Student: The target is aspartate racemase from Alkaliphilus serpentinus: MCFNELKKEINIPILNIIDETIKKVGSNRKITIFATETTFNSGLYQEGLSNSDNQFIFKDSWQERINTIIQMIKETRELYEIGFYWDELIKDAIETDVVDIIIACTDLSVLKNNFSDKVNFIDSSQVLAESVEKEYLKY

The starting design is a 91-residue minibinder: NDDDFEEIFVFLSPLPPELEPEIMEPVGEFIREMLEEDDENSTAVRLFRIGGRRIIVVLIRRGGRVVAVVFPNDDDDDEPTIAVIIIRRRQ

Here is the predicted structure of the unmutated complex.
Amino acid sequence: MCFNELKKEINIPILNIIDETIKKVGSNRKITIFATETTFNSGLYQEGLSNSDNQFIFKDSWQERINTIIQMIKETRELYEIGFYWDELIKDAIETDVVDIIIACTDLSVLKNNFSDKVNFIDSSQVLAESVEKEYLKY
Amino acid sequence: NDDDFEEIFVFLSPLPPELEPEIMEPVGEFIREMLEEDDENSTAVRLFRIGGRRIIVVLIRRGGRVVAVVFPNDDDDDEPTIAVIIIRRRQ
Repeated sequence: MCFNELKKEINIPILNIIDETIKKVGSNRKITIFATETTFNSGLYQEGLSNSDNQFIFKDSWQERINTIIQMIKETRELYEIGFYWDELIKDAIETDVVDIIIACTDLSVLKNNFSDKVNFIDSSQVLAESVEKEYLKY
Repeated sequence: NDDDFEEIFVFLSPLPPELEPEIMEPVGEFIREMLEEDDENSTAVRLFRIGGRRIIVVLIRRGGRVVAVVFPNDDDDDEPTIAVIIIRRRQ
């Protein structure tokens, strides 16, 4: 089947991935974020989350570990090798008693998130896809 | 059953039209693989390398409908470019 021959266009408004992701977070939650250093330093997630009495937790050493994991993905390292470092980072976050881990980097979205029985994952890429589906269903 | 597709909605924004053919075929294959699985309510994420670009595709399946969101992640661009593809199963 040729997708181009069956293509239909629907005007879906441009959705803001940060805004849609923040909407998934409740109030009075202990939260951390795993993102690119650029996204983290922008402060946009932190600002959006502060309006709901959330506690933002982030340790100084985590950003370098996140940066390394992202680089491993870009270098096409084996997923099981990257998964070891990803699991260790998640375990360290769980030890701070966070209840939500926001994953706000599309490269990180390719990784398997273990320990979902101990912490809730909010993946911005998945959230955006769900928001697109919601807008589509209005038509 | 692959013949069950009744209606296919595909739209790409803000993806440039010249990239559409190179992305649509591998994404279509990814969608078909997901539809062959037994779980009708699922999510899948895959990295593709197309024309020297890293493309990340997120699929969400709800029964016979798949929503695909394409992140054409360019190494030289810090801002993500988003393309959206919606596929609907024929009834």

How does it sit on the target?

Tutor: Every structure and binding effect here is predicted, and none is measured. The binder lays its strands across a target helix, with binder V58, I60, V67, V69, F71, I82, V84 and I86 covering the stretch from target S125 to Y136. Binder R62 and R65 form salt bridges with target E130 and E133. To one side, binder I56 rests on target T106, D107 and V110. To the other, the binder's first strand and helix meet the target's N-terminal segment.

Student: Is the binder mutant with F9L, E20I, R54L and I56F expected to be affinity-enhancing or affinity-reducing?

Tutor: Expected to be reducing, so the starting design remains our baseline. Binder E20 pairs with target K7, a salt bridge isoleucine cannot make, and phenylalanine adds bulk where I56 meets the target. Either could hurt, but this mutant cannot be placed reliably.

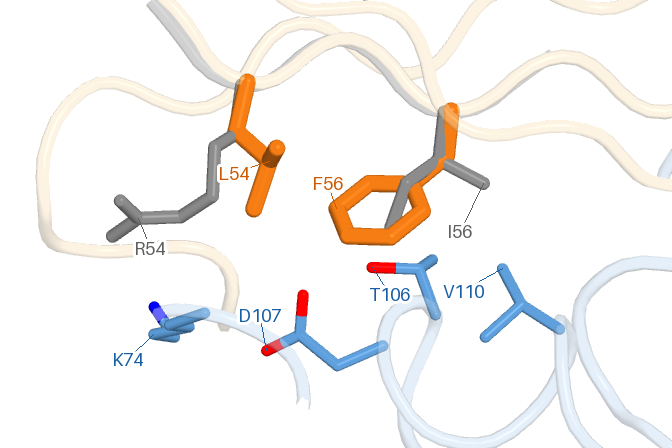
I56F and R54L near target K74, T106, D107 and V110, with old side chains gray, new ones orange and target residues blue. Each close-up shows one of several predicted models, with close polar atoms joined by dashes; the description keeps to bonds found in a majority of the models.

Student: Is F9R favourable or unfavourable for binding?

Tutor: Neither; it looks neutral in the prediction, and the baseline stays. Binder F9 touches target K8, I10 and Y136. In a shifted pose, the arginine lies against target K7 instead, with no evident net cost despite their like charges.

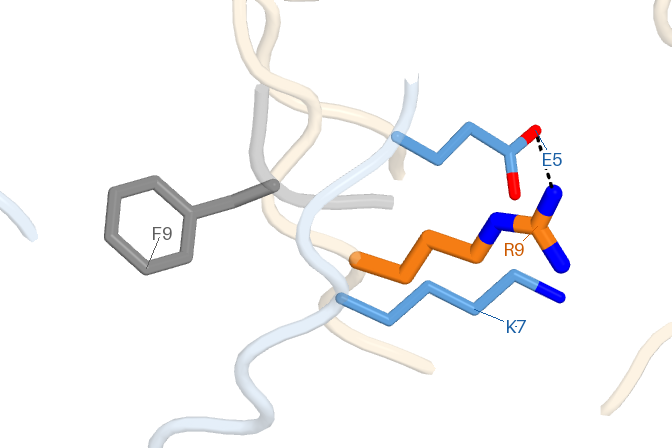
F9R near target E5 and K7, with the old binder laid onto the new pose.

Student: Does the R62H mutant retain less affinity than the baseline?

Tutor: No, it is predicted to retain about the same, and is not kept. The salt bridge to target E130 gives way to a hydrogen bond with target E133. The binder shifts, gaining backbone hydrogen bonds to target L15 and I17, which may offset lost packing on target F3, V132 and Y136.

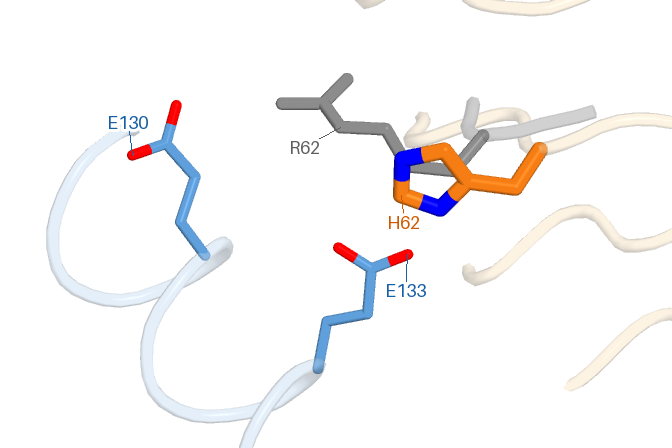
R62H beside target E130 and E133.

Student: Do E7I and I8L together impair binding?

Tutor: No; modelled binding is left intact, and the baseline stands. Binder position 7 has no steady partner either way. I8 touches target F3 and L6, whereas the leucine makes no lasting contact, so that packing appears dispensable here.

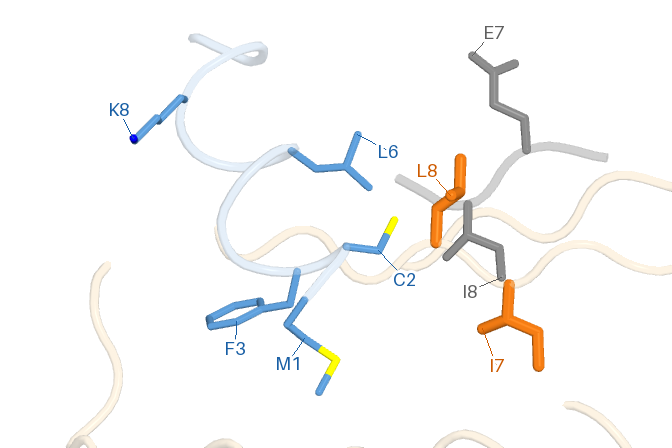
I8L and E7I with target M1, C2, F3, L6 and K8.

Student: What would you expect from R54Q with F71L?

Tutor: Expect weaker binding, likely, so both are dropped. Binder R54 lies against target K74, and the F71 ring spans target T106, S125 and L128. Leucine might fill that space less well, but there is no dependable pose, and neither substitution is isolated.

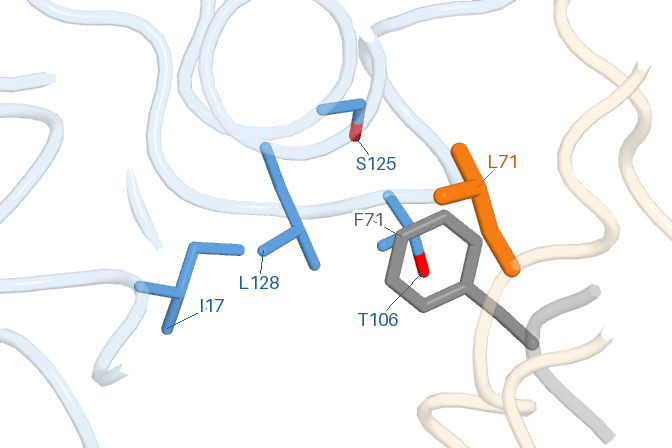
F71L among target I17, T106, S125 and L128.

Student: What consequence do F71V and V84A have for binding?

Tutor: Essentially none in the prediction, so the baseline holds. Valine at binder 71 keeps only target T106, and alanine at 84 leaves target V132 and just grazes I10. The binder shifts and adds packing on target A129 and E133, perhaps compensating. A smaller residue at 71 can therefore be tolerated.

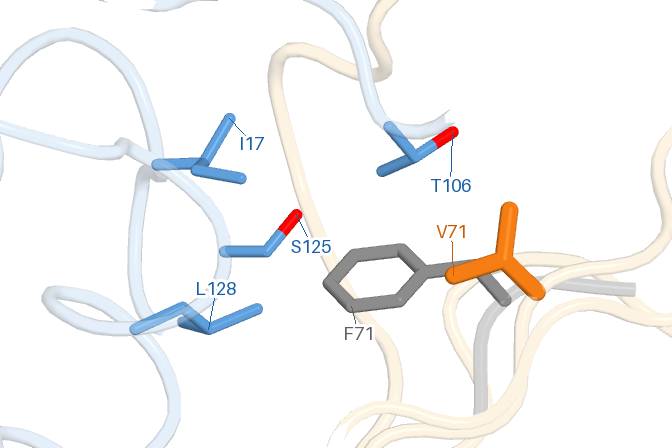
F71V among target I17, T106, S125 and L128.

Student: Should V10T, G28P, L47F and R88Y together enhance or reduce affinity?

Tutor: They are expected to reduce it, and are discarded. Binder V10 rests on target K7, while the other three only brush the target. No trustworthy pose emerges to explain the result, though proline at 28 could disrupt the binder's helix.

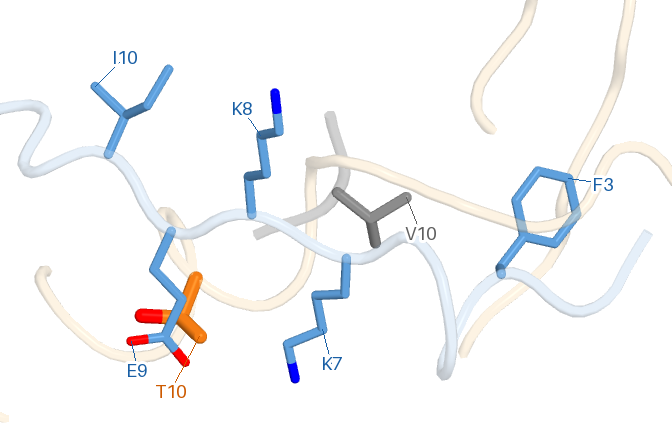
V10T near target K7, K8, E9 and I10, with the mutant laid onto the earlier design's pose.

Student: Is the combination of R49Y, I60E, V84D and R88K favourable or unfavourable?

Tutor: Unfavourable, as computed, and it is set aside. Binder R49 hydrogen-bonds to target T76, I60 covers target A129 and E130, and V84 meets target V132. The mutant's placement is uncertain, but acids at 60 and 84 would plausibly be costly to bury, especially beside target E130.

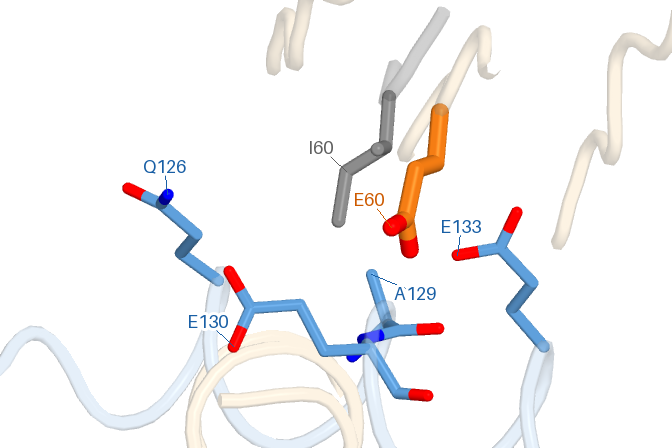
I60E near target Q126, A129, E130 and E133, with the mutant laid onto the earlier design's pose.

Student: Does the mutant with V10E, M24F, I56K and I82W retain less affinity?

Tutor: No, its predicted affinity is about the same, and the baseline is unchanged. Binder 10 trades packing on target K7 for a salt bridge with K8, and the lysine at 56 hydrogen-bonds to target S109 and S125. However, binder 24 and 82 leave target F3 and L128, and the salt bridges of binder R62 and R65 disappear. Gains and losses seem to cancel.

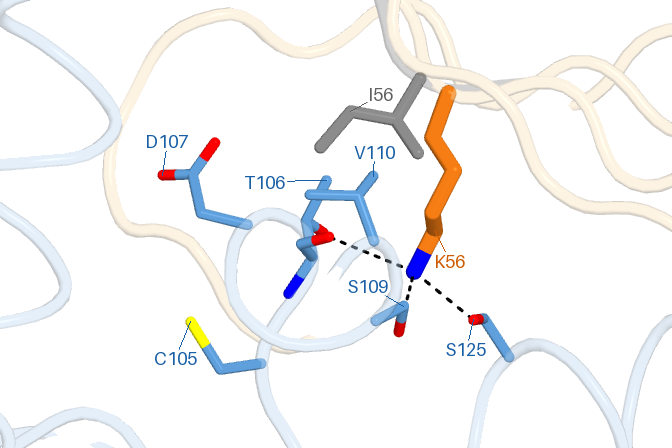
I56K with target T106, D107, S109, V110 and S125.

Student: Does I60L impair binding?

Tutor: No, it greatly improves predicted binding and becomes the baseline. Leucine keeps isoleucine's contacts with target A129 and E130 and also reaches E133. As the pose adjusts, binder V10 meets target I12 and binder L12 meets target V132. Leucine branches farther from the backbone, which may let the sheet settle more snugly on the target helix.

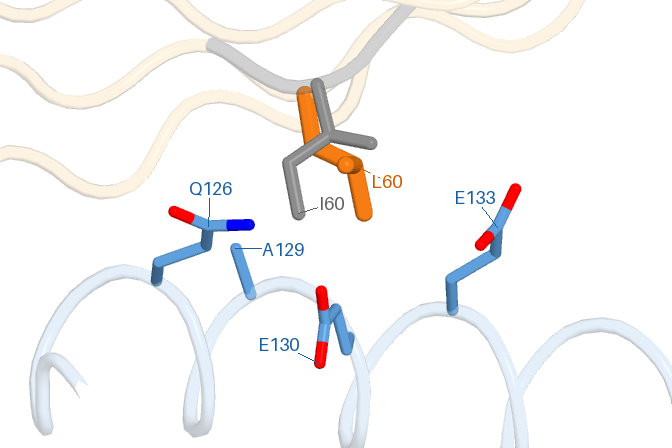
I60L beside target Q126, A129, E130 and E133.

Student: What would you expect if F9R and V58R were added?

Tutor: Expect stronger binding, probably; both join the baseline. Binder V58 touches only target S125, whereas arginine forms a salt bridge with target D123 and hydrogen bonds with S125 and Q126. Binder 9 moves from target L6 to K7, and binder L12 leaves target V132. Arginine's fit to that acidic, polar patch is the likelier cause, since F9R alone looks neutral in the starting design, but V58R is not seen by itself.

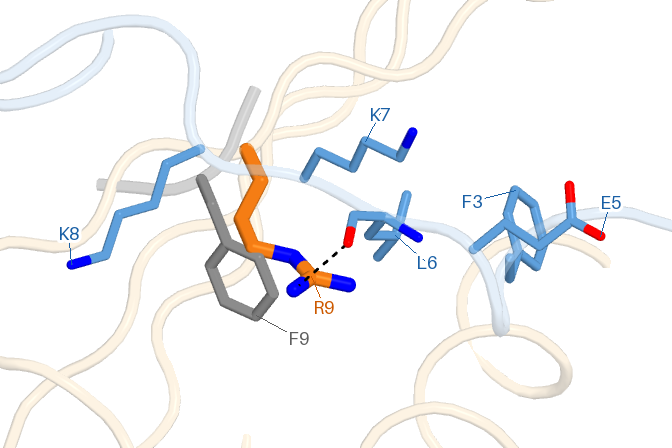
F9R near target F3, E5, L6, K7 and K8.

Student: What do F11W, I31D, R54H and F71Y do to binding?

Tutor: Predicted binding becomes far weaker, and none is kept. In the baseline, binder R54 has a salt bridge with target D107 that histidine would probably lose. Tyrosine at 71 brings a hydroxyl toward the partly nonpolar site by target L128, and I31D puts a charge near target F3. Without a credible pose, these remain possibilities.

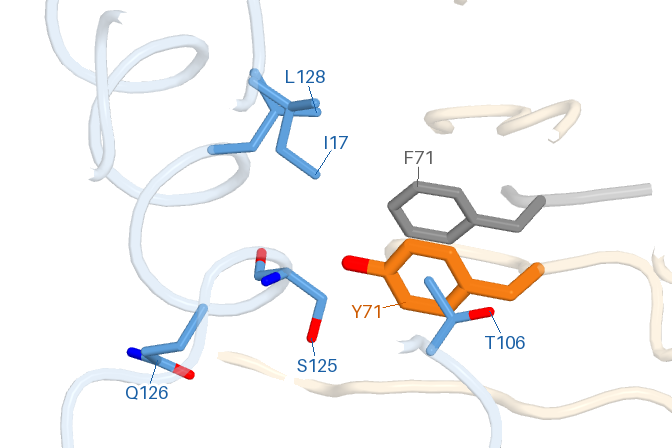
F71Y among target I17, T106, S125, Q126 and L128.

Student: Are I8L, P80E, V84I and I86V expected to be affinity-enhancing or affinity-reducing?

Tutor: Expected to be enhancing, and all four enter the baseline. Binder 8 and 86 still touch target Y136, 84 still touches target V132, and 80 has no steady partner. The pose shifts, bringing binder F5 and L35 onto target F3 and binder D3 into a hydrogen bond with target N4, while a few other contacts lapse. Subtle reshaping of the nonpolar face may be responsible, but no single substitution can take the credit.

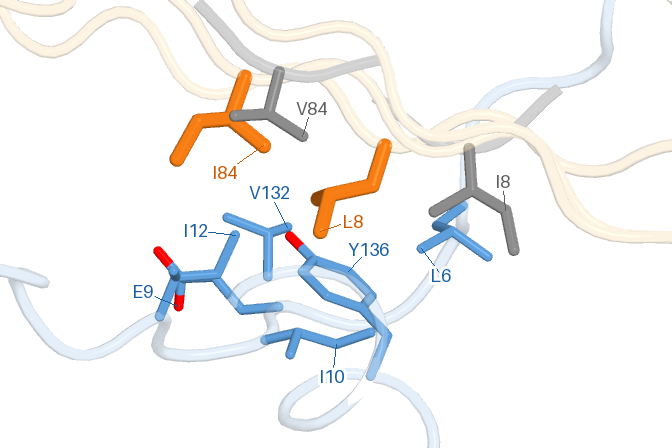
I8L and V84I with target L6, E9, I10, I12, V132 and Y136.

Student: Are F5Y, E6R, R58Y and L60E favourable or unfavourable together?

Tutor: Strongly unfavourable in the prediction, so the baseline stays. No reliable pose is found. Tyrosine cannot reproduce binder R58's salt bridge with target D123, and glutamate at 60 would face target E130 and E133. Repulsion there fits the earlier mutant containing I60E, though both carry other substitutions.

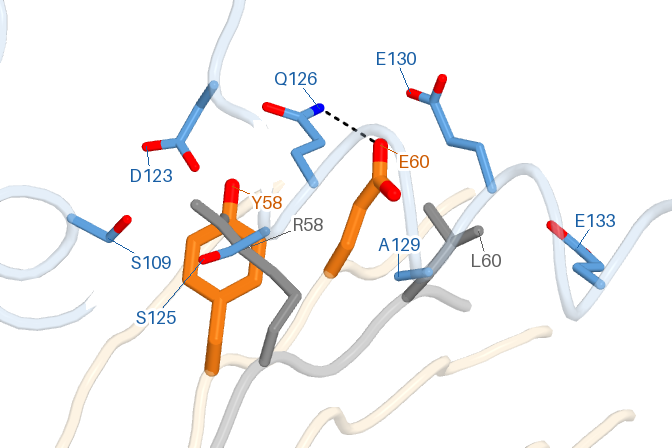
R58Y and L60E near target D123, S125, Q126, A129, E130 and E133.

Student: Does the S13D mutant retain less affinity than the baseline?

Tutor: No, computed affinity is about the same, and it is not adopted. This binder loop position has no lasting contact as serine or aspartate, which probably explains the indifference.

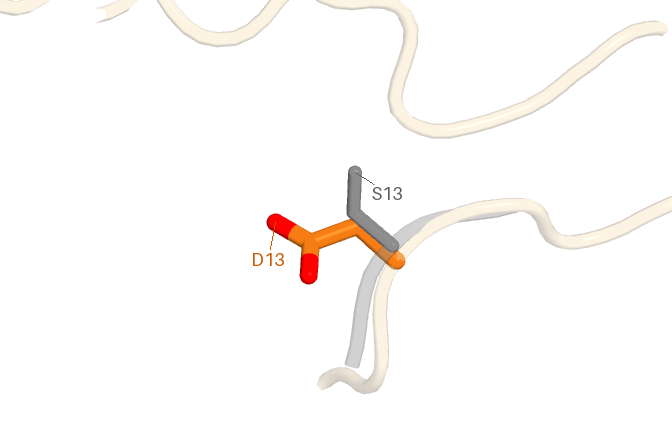
S13D, with no target residue close enough to be drawn.

Student: Do F5V, E7Q, F71D and D78Y impair binding?

Tutor: Yes, modelled binding is severely impaired, and they are dropped. Binder D78 hydrogen-bonds to target T106 and the backbone of T106 and D107, whereas tyrosine finds no steady contact. Binder 5 leaves target F3, and 7 loses its backbone hydrogen bond to target L6. Aspartate at 71 bonds to target T106 but gives up I17, S125 and L128. With so many losses, the blame cannot be divided.

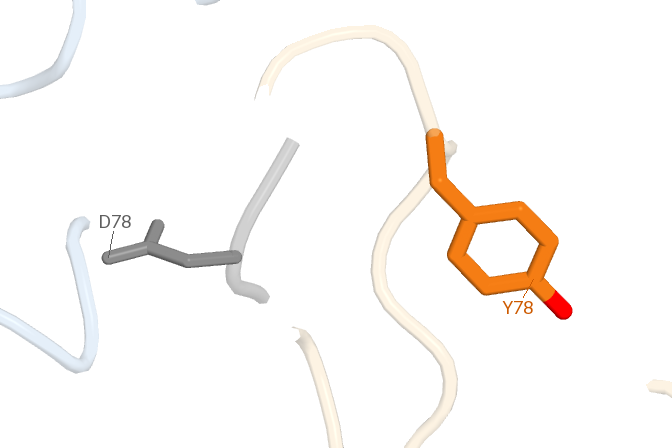
D78Y, with the old binder laid onto the new pose and no target residue near enough to draw.

Student: What would you expect from L8E with E79D?

Tutor: Expect much weaker binding, likely; neither is kept. Glutamate at binder 8 stays on target Y136, adding a hydrogen bond to it and a salt bridge with target K8. But binder E79 touches target I17 and A104 and hydrogen-bonds to Y45 and S124, and the shorter aspartate loses all of these. Reach at 79 may be the issue, although binder I31 and L35 also leave target F3, and L8E could contribute.

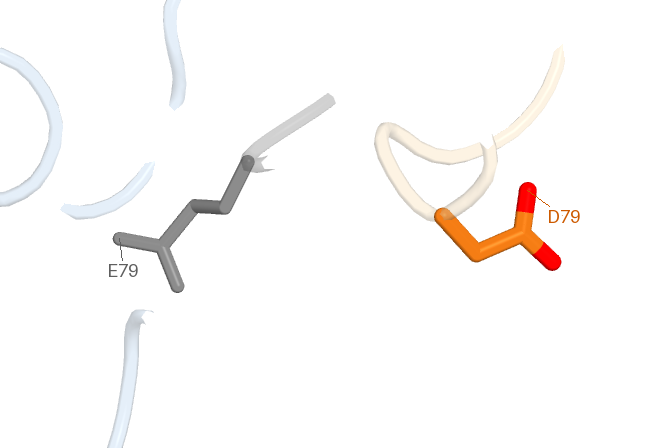
E79D, with the old binder laid onto the new pose and no target residue near enough to draw.

Student: What consequence does A83L have for binding?

Tutor: Binding is predicted to weaken, so alanine stays. Neither side chain has a steady target partner, so direct contacts do not explain it. The effect may be indirect: the binder loses hydrogen bonds to target N4 and Y45 and some packing on F3, while gaining contacts with target Y136.

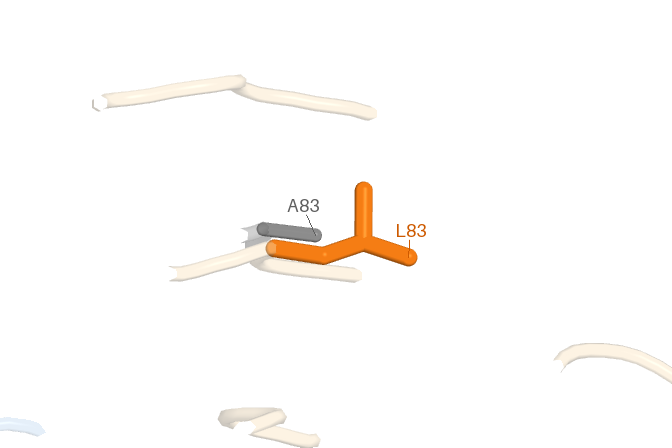
A83L, with no target residue close enough to be drawn.

Student: Which design comes out best overall?

Tutor: The one carrying I8L, F9R, V58R, I60L, P80E, V84I and I86V. It is predicted to bind far better than the start, with a confidently modelled interface.

Its sequence is: NDDDFEELRVFLSPLPPELEPEIMEPVGEFIREMLEEDDENSTAVRLFRIGGRRIIVRLLRRGGRVVAVVFPNDDDDDEETIAIIVIRRRQ

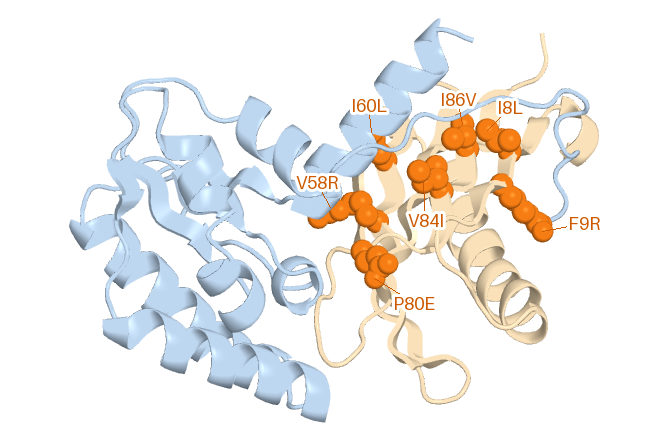
The whole final complex, target pale blue and binder pale orange, with side chains that differ from the start as orange spheres.

Student: So what does this target want from a binder?

Tutor: The predictions favor a nonpolar sheet face along the target helix from S125 to Y136. Leucine at binder 60 has the clearest support, alongside aliphatic residues at 8, 67, 69, 84 and 86. Phenylalanine suits binder 71, although valine is tolerated in one pairing, and binder F5, I31 and L35 gather around target F3.

Around that face, they favor polar side chains that reach their partners: arginine at binder 58 for target D123, S125 and Q126, arginine at 54 for target D107, aspartate at 78 for the backbone around target T106, and glutamate at 79 for target Y45 and S124. These preferences are inferred from combined substitutions, as is the case against acids at binder 60, 71 and 84 and proline within the binder's helix. Leucine at binder 83 is disfavored on its own, even though it makes no steady contact with the target.